# Refining a minibinder against a TfoX N-terminal domain protein

The target is a TfoX N-terminal domain-containing protein from Alphaproteobacteria, possibly a single domain of it. Its site consists mostly of strands and loops, with a mixture of hydrophobic and polar side chains.

Target sequence: MTASRDFTAFVQELFAPLGGVAVRPMFGGAGVYSRGVMFALIDDDTLYLKADAESKKAFEARGCEPFVYDGKGKPVQMSYWKMPPELVDDADEAVKWAQTALSIARAEKAATPPPSRRVTLGAARRHR

Starting binder, a helical protein of 63 residues: SNEVKRQMEKFVEDMDKANREQQIRLVEEFVAYLQRAERAGAPPAYVDVGFDIARAYANQLAQ

Backbone model:
Amino acid sequence: MTASRDFTAFVQELFAPLGGVAVRPMFGGAGVYSRGVMFALIDDDTLYLKADAESKKAFEARGCEPFVYDGKGKPVQMSYWKMPPELVDDADEAVKWAQTALSIARAEKAATPPPSRRVTLGAARRHR
Amino acid sequence: SNEVKRQMEKFVEDMDKANREQQIRLVEEFVAYLQRAERAGAPPAYVDVGFDIARAYANQLAQ
């Protein structure tokens, strides 16, 4: 398992109040889903939550950094931010942060155009 | 090994070497690939991260 069994179980238990929580492996870690929507990721047993331009301010205020994908080219900052470590001891607050992450992820997914008829990239939204 | 992972790594490498016009085309092609991979049943976490990476680059190009 690319994310440890114990950490995965901890994350599933922590976010159980969201409902329909699943952890799906990917090469360096895992995606964390609620009812089919990925709202967090795990890399090297570190938990990152989906954020947007507004919600990232709370992570920055706590000194947390964004997840950076380093695929041998220029690093790419992604829209996932390290969950403040103190939240592991405050499940109700962690769930509130995860609810915000899930809301952002749902909005992103709802904006994605259907793929089957035309490849319209959502380019206007992505290229803005 | 996961083919989406390989294609994502190649995409990031190609973006680093490309000019702006090439980057726009690379993003379009990678998104189209991800949509095909999703329809073909590729692992969801890889596809979703792939879309997140494509979105990050598309946002940079829009500036």
């Amino acid at each position: 398992m690319t994310a440890s069994r114990d950490f995965t179980a901890f994350v599933q238990e922590l976010f159980a109040p969201l409902g329909g929580v699943a952890v799906r492996p990917m090469f360096g870690g895992a995606g964390v889903y609620s009812r089919g929507v990925m709202f967090a990721l795990i890399d090297d047993d570190t938990l990152y939550l989906k954020a947007d331009a507004e919600s990232k301010k709370a992570f920055e205020a706590r000194g947390c950094e964004p997840f950076v994908y380093d695929g041998k080219g220029k690093p790419v900052q992604m829209s996932y931010w390290k969950m403040p470590p103190e939240l592991v001891d405050d499940a109700d607050e962690a769930v509130k942060w995860a609810q915000t992450a899930l809301s952002i992820a749902r909005a992103e997914k709802a904006a994605t155009p259907p793929p089957s008829r035309r490849v319209t990239l959502g380019a206007a939204r992505r290229h803005r | 090994s996961n083919e989406v992972k390989r294609q994502m790594e190649k995409f990031v490498e190609d973006m680093d070497k490309a000019n702006r016009e090439q980057q726009i085309r690379l993003v379009e092609e990678f998104v189209a690939y991800l949509q095909r991979a999703e329809r073909a049943g590729a692992p969801p976490a890889y596809v979703d991260v792939g879309f997140d990476i494509a979105r990050a680059y598309a946002n940079q190009l829009a500036q």

All structures here, and all verdicts on binding, are computed rather than measured. Each round modifies the best design so far, called the baseline, and is compared with it.

## Round 1: Position 49

The binder receives phenylalanine in place of Val49, a third-helix residue touching the target's Met26 and Met38. According to the prediction, this variant binds far better than the start, and it becomes the baseline.

The ring keeps the target's Met26, leaves Met38, and reaches Phe27, Leu41, Phe67, Tyr69 and Met78. It probably fills a hydrophobic pocket too roomy for valine.

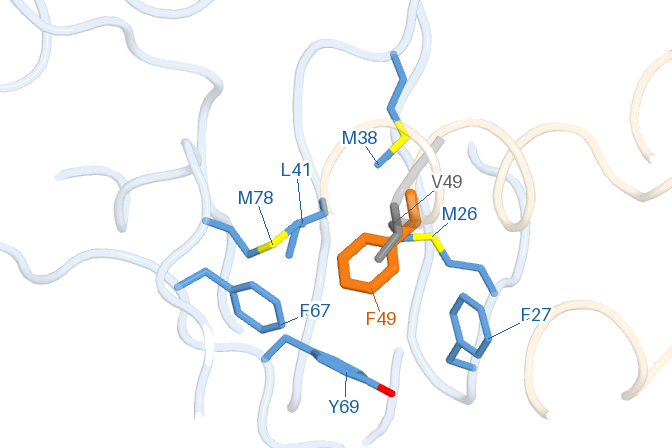
Phenylalanine (orange) in place of Val49 (gray), with target residues Met26, Phe27, Met38, Leu41, Phe67, Tyr69 and Met78 in blue. These views use one predicted model apiece and draw its polar contacts as dashes; the text goes by what most predictions agree on, which may be fewer bonds.

## Round 2: Positions 45 and 52

The third helix takes valine in place of Ala45 and phenylalanine in place of Asp52. Ala45 touches the target's Arg24, Met26 and Tyr33, while Asp52 forms a salt bridge with its Lys50 and a hydrogen bond with its Tyr80. The predicted outcome is a large decline in binding, so neither is kept.

Phe52 meets the target's Met38, Met78 and Tyr80, but both polar links vanish. The binder also shifts, losing its backbone hydrogen bonds to target Tyr33. These losses may explain the decline, though neither substitution can be singled out.

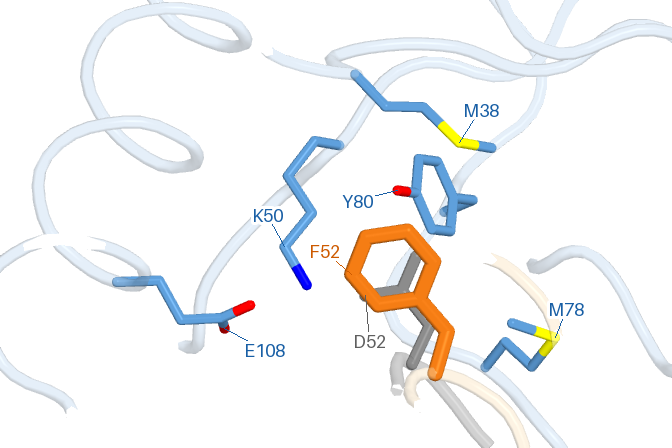
Phenylalanine in place of Asp52, with target Met38, Lys50, Met78, Tyr80 and Glu108.

## Round 3: Positions 35 and 46

This round puts tyrosine in place of Gln35, which has no stable target contact from the second helix, and glutamate in place of Tyr46. In the third helix, Tyr46 touches the target's Met26 and Phe27 and hydrogen-bonds to the latter's backbone. The modelled complex is likely tighter than the baseline's, and both substitutions carry forward.

As the binder shifts, Tyr35 hydrogen-bonds to the backbone of target Pro113 and rests against Pro115. Glu46 still touches Phe27, without the hydrogen bond. Aromatic rings pair well with prolines, which may explain the gain, but the two substitutions share the result.

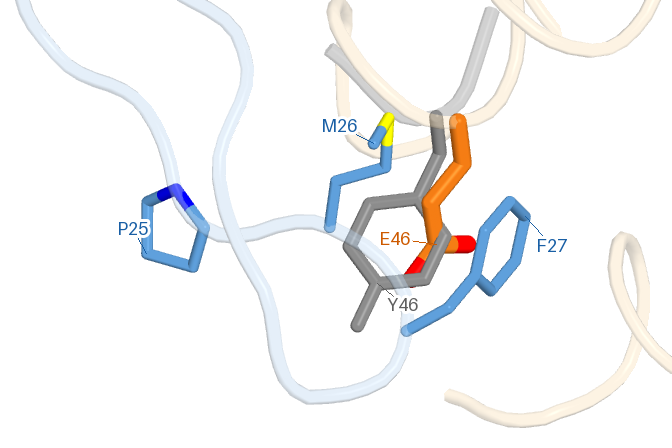
Glutamate in place of Tyr46, with target Pro25, Met26 and Phe27.

## Round 4: Position 53

Next comes valine in place of Ile53, a third-helix residue lying against the target's Tyr69, Val76 and Met78. In short, binding is predicted not to change, and isoleucine stays.

Valine loses Val76 but retains Tyr69 and Met78, apparently enough hydrophobic contact for this position.

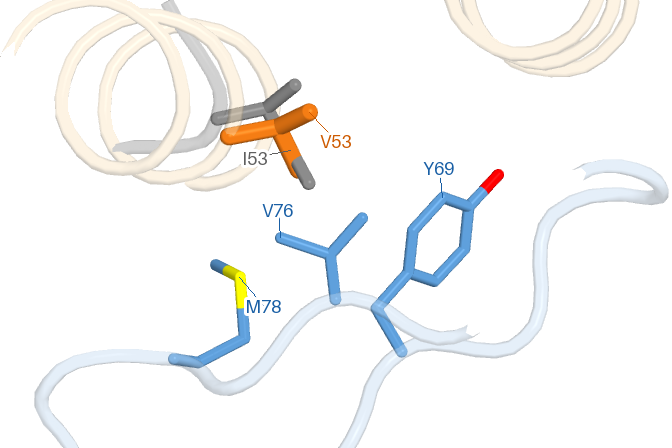
Valine in place of Ile53, with target Tyr69, Val76 and Met78.

## Round 5: Positions 35 and 48

The binder takes methionine in place of both Tyr35, which lies along the target's proline loop, and Asp48, which hydrogen-bonds from the third helix to target Tyr33. The variant is predicted to bind far worse than the baseline and is set aside.

Met35 only grazes target Pro114, and Met48 has faint contact with target Tyr33, Gly36 and Met38. The binder shifts, plausibly because methionine replaces neither hydrogen bond. The cost of each substitution is not separated here.

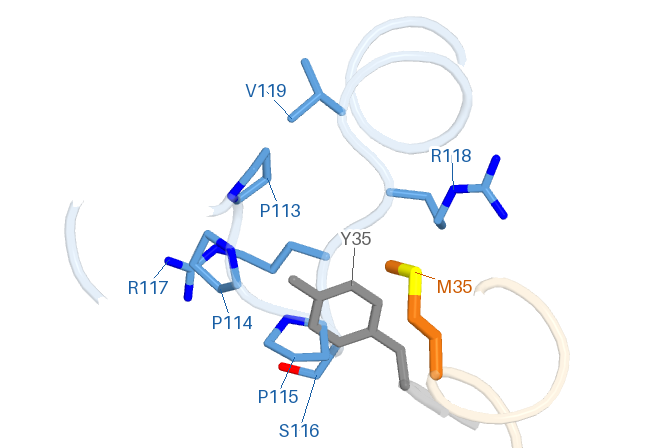
Methionine in place of Tyr35, with the target segment from Pro113 to Val119.

## Round 6: Position 5

The first helix receives leucine in place of Lys5, which leans on the target's Phe27. The computed outcome is no change in binding, so lysine remains.

Leucine touches the same ring. Lysine's hydrocarbon stem probably serves this contact equally well.

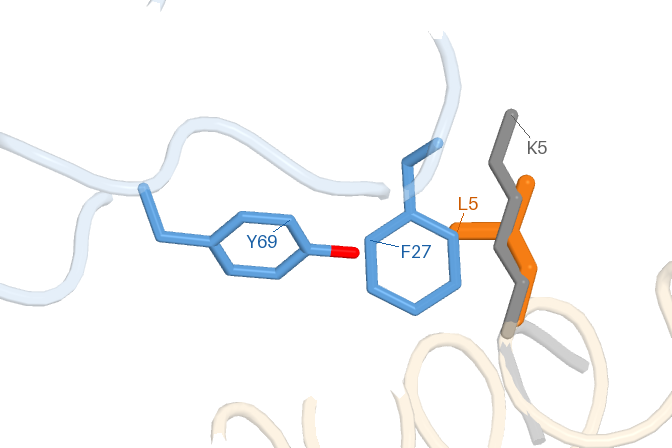
Leucine in place of Lys5, with target Phe27 and Tyr69.

## Round 7: Position 56

Here the third helix gets valine in place of Ala56, which only brushes the target's Val76 and Gln77. The complex is expected to be tighter than the baseline's, and valine is adopted.

Val56 settles against target Val76 and Met78. Its extra methyl groups seem to close a gap beside these hydrophobic loop residues.

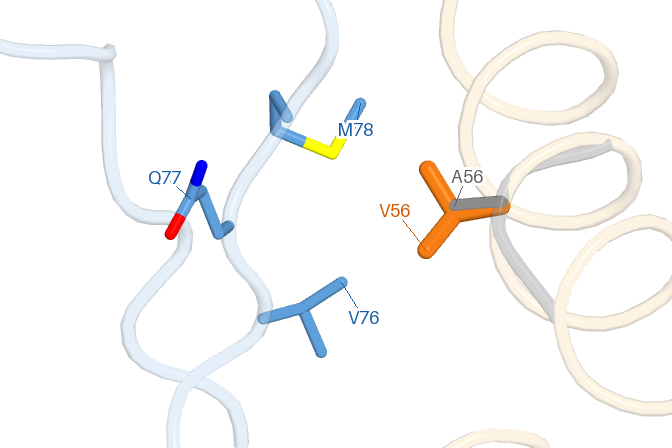
Valine in place of Ala56, with target Val76, Gln77 and Met78.

## Round 8: Positions 35 and 52

This variant has asparagine in place of Tyr35, which contacts target Pro113 to Pro115, and isoleucine in place of Asp52, the partner of target Lys50 and Tyr80. The prediction, briefly, is worse binding, and the baseline stands.

Asn35 finds no lasting contact. Ile52 touches target Met78 and Tyr80 without polar bonds, and the shifted binder loses its backbone hydrogen bonds to target Tyr33. Either substitution could be responsible.

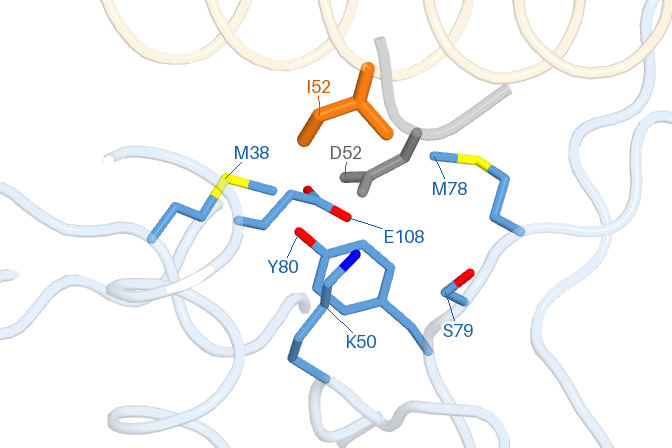
Isoleucine in place of Asp52, with target residues including Lys50, Met78 and Tyr80.

## Round 9: Position 52

Leucine in place of Asp52 now alters that partner of target Lys50 and Tyr80 alone. According to the prediction, the variant binds worse than the baseline, so aspartate stays.

Leucine touches Tyr80 but can form neither the salt bridge nor the hydrogen bond. Binder Tyr35 loses its bond to target Pro113, and the backbone bonds to target Tyr33 disappear. Every hydrophobic replacement tried at 52 accompanies a decline, suggesting that aspartate's polar links help position the helix.

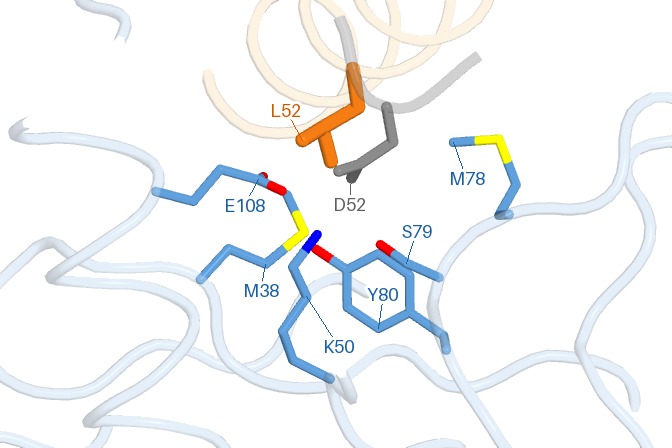
Leucine in place of Asp52, with target residues including Lys50, Tyr80 and Glu108.

## Round 10: Position 13

The first helix takes valine in place of Glu13, which touches the target's Lys72. Predicted binding is unchanged, and the substitution is not kept.

Valine also touches Lys72. The glutamate makes no salt bridge there, which may be why its charge is dispensable.

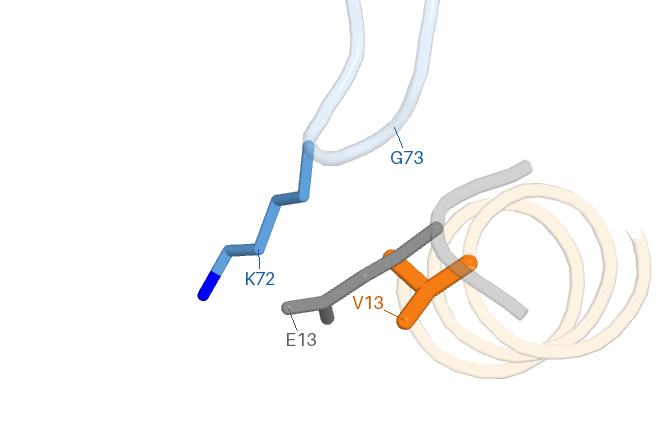
Valine in place of Glu13, with target Lys72 and Gly73.

## Round 11: Position 49

Valine in place of Phe49 restores the starting residue where the ring occupies the target's hydrophobic pocket. The modelled complex is likely looser than the baseline's, so phenylalanine remains.

Valine reaches target Met26, Phe27 and Met78 but misses Leu41, Phe67 and Tyr69, and the binder shifts. As in round 1, filling the pocket appears to matter.

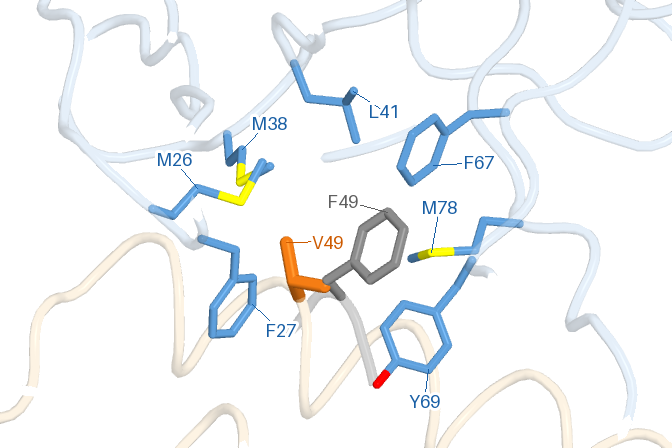
Valine in place of Phe49, with target residues including Met26, Phe27, Leu41, Phe67 and Met78.

## Round 12: Position 22

The second helix receives glutamate in place of Gln22, which has no persistent contact with the target. The short version is no expected change in binding, and glutamine stays.

Glu22 likewise sits away from the interface, where the added charge presumably matters little.

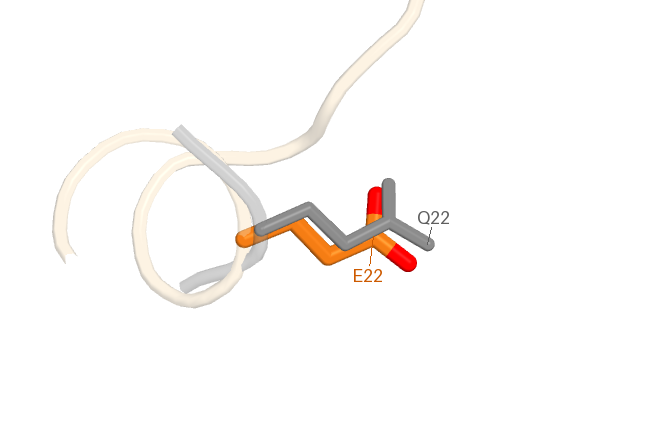
Glutamate in place of Gln22, with no target residue near enough to show.

## Round 13: Position 49

Glycine in place of Phe49 removes the side chain lying among the target's methionines and aromatic rings. This variant is predicted to bind far worse than the baseline and is dropped.

Gly49 only skims target Met26. The pocket is probably left empty, and glycine's flexibility may also unsettle the helix. Here the predictions follow side-chain size: phenylalanine, then valine, then glycine.

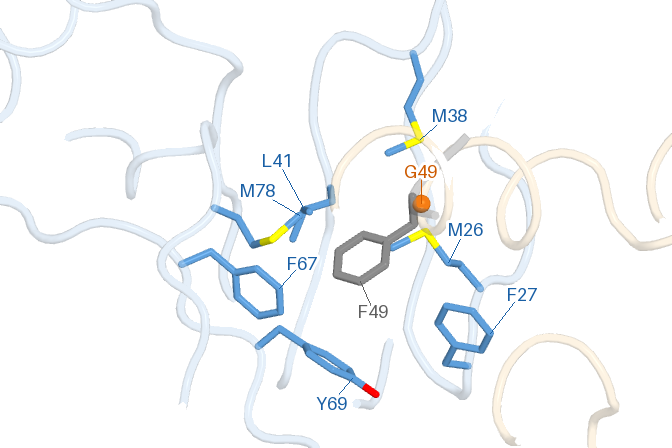
Glycine in place of Phe49, with target residues including Met26, Phe27, Phe67, Tyr69 and Met78.

## Round 14: Position 48

The binder takes leucine in place of Asp48, which touches and hydrogen-bonds to the target's Tyr33. The computed outcome is a large decline in binding, and aspartate is retained.

Leucine makes only glancing contact with target Tyr33 and Met38. The binder shifts, and its Pro44 loses a backbone hydrogen bond to Tyr33. The methionine variant of round 5 shows the same losses, suggesting that Asp48 is a polar anchor.

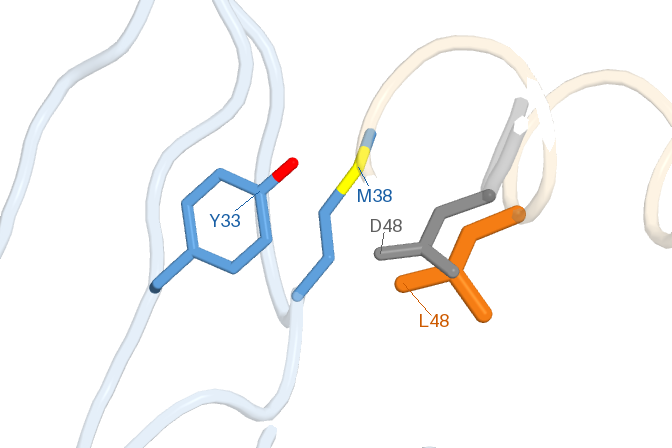
Leucine in place of Asp48, with target Tyr33 and Met38.

## Round 15: Position 35

This round tries tryptophan in place of Tyr35, which hydrogen-bonds to target Pro113 and lies against Pro114 and Pro115. The modelled complex is likely no different in strength, so tyrosine stays.

Tryptophan lacks the hydrogen bond but covers the target from Thr112 to Pro115. Its broader ring may make up the difference.

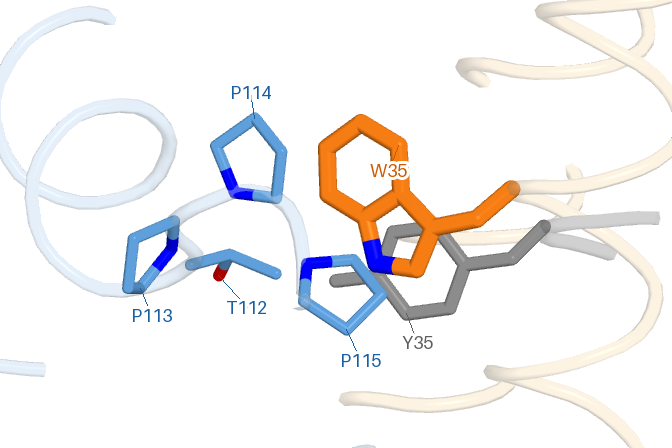
Tryptophan in place of Tyr35, with target Thr112, Pro113, Pro114 and Pro115.

## Round 16: Positions 4 and 5

The first helix gets isoleucine in place of Val4, which just reaches target Phe27, and phenylalanine in place of Lys5, which rests on it. In brief, no change in binding is predicted, and neither is kept.

Both new side chains lie against Phe27. The contacts do not explain why this brings no gain.

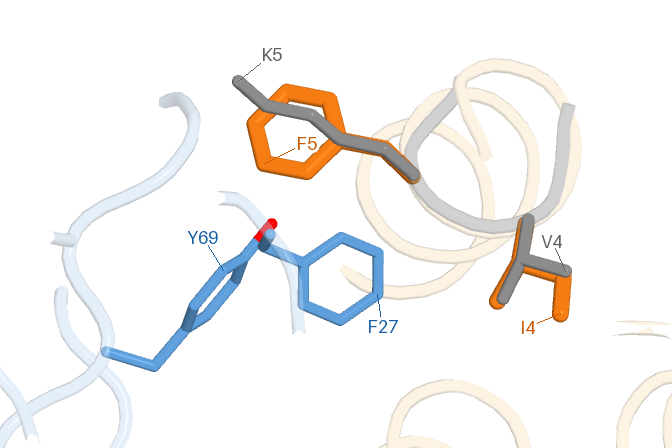
Isoleucine in place of Val4 and phenylalanine in place of Lys5, with target Phe27 and Tyr69.

## The best design and what the target wants

The best of the series is the round 7 variant, which carries Tyr35, Glu46, Phe49 and Val56. It is predicted to bind far better than the start, and its interface is modelled with confidence.

Final sequence: SNEVKRQMEKFVEDMDKANREQQIRLVEEFVAYLYRAERAGAPPAEVDFGFDIARVYANQLAQ

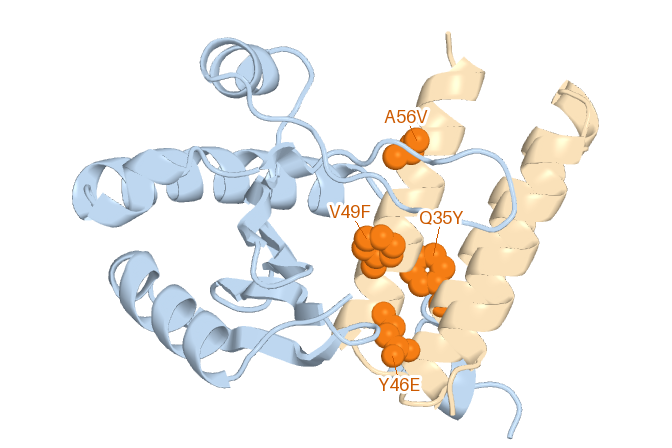
The final complex, with the target pale blue, the binder pale orange and side chains that differ from the start as orange spheres.

The binder's third helix carries most of the interface. The predictions favor a large hydrophobic side chain, phenylalanine, at 49, supported by isoleucine or valine at 53 and valine at 56. Beside these, they favor aspartate at 48 for the target's Tyr33, and at 52 for its Lys50 and Tyr80. Backbone hydrogen bonds from binder Pro44 and Ala45 to Tyr33 also appear worth preserving.

Tyrosine or tryptophan at binder position 35 seems to suit the target's proline loop, although tyrosine's predicted gain comes paired with Glu46. The substitutions tried at 4, 5, 13 and 22 make little computed difference. The predictions argue against shrinking the side chain at 49, and against trading either aspartate, at 48 or 52, for a hydrophobic residue.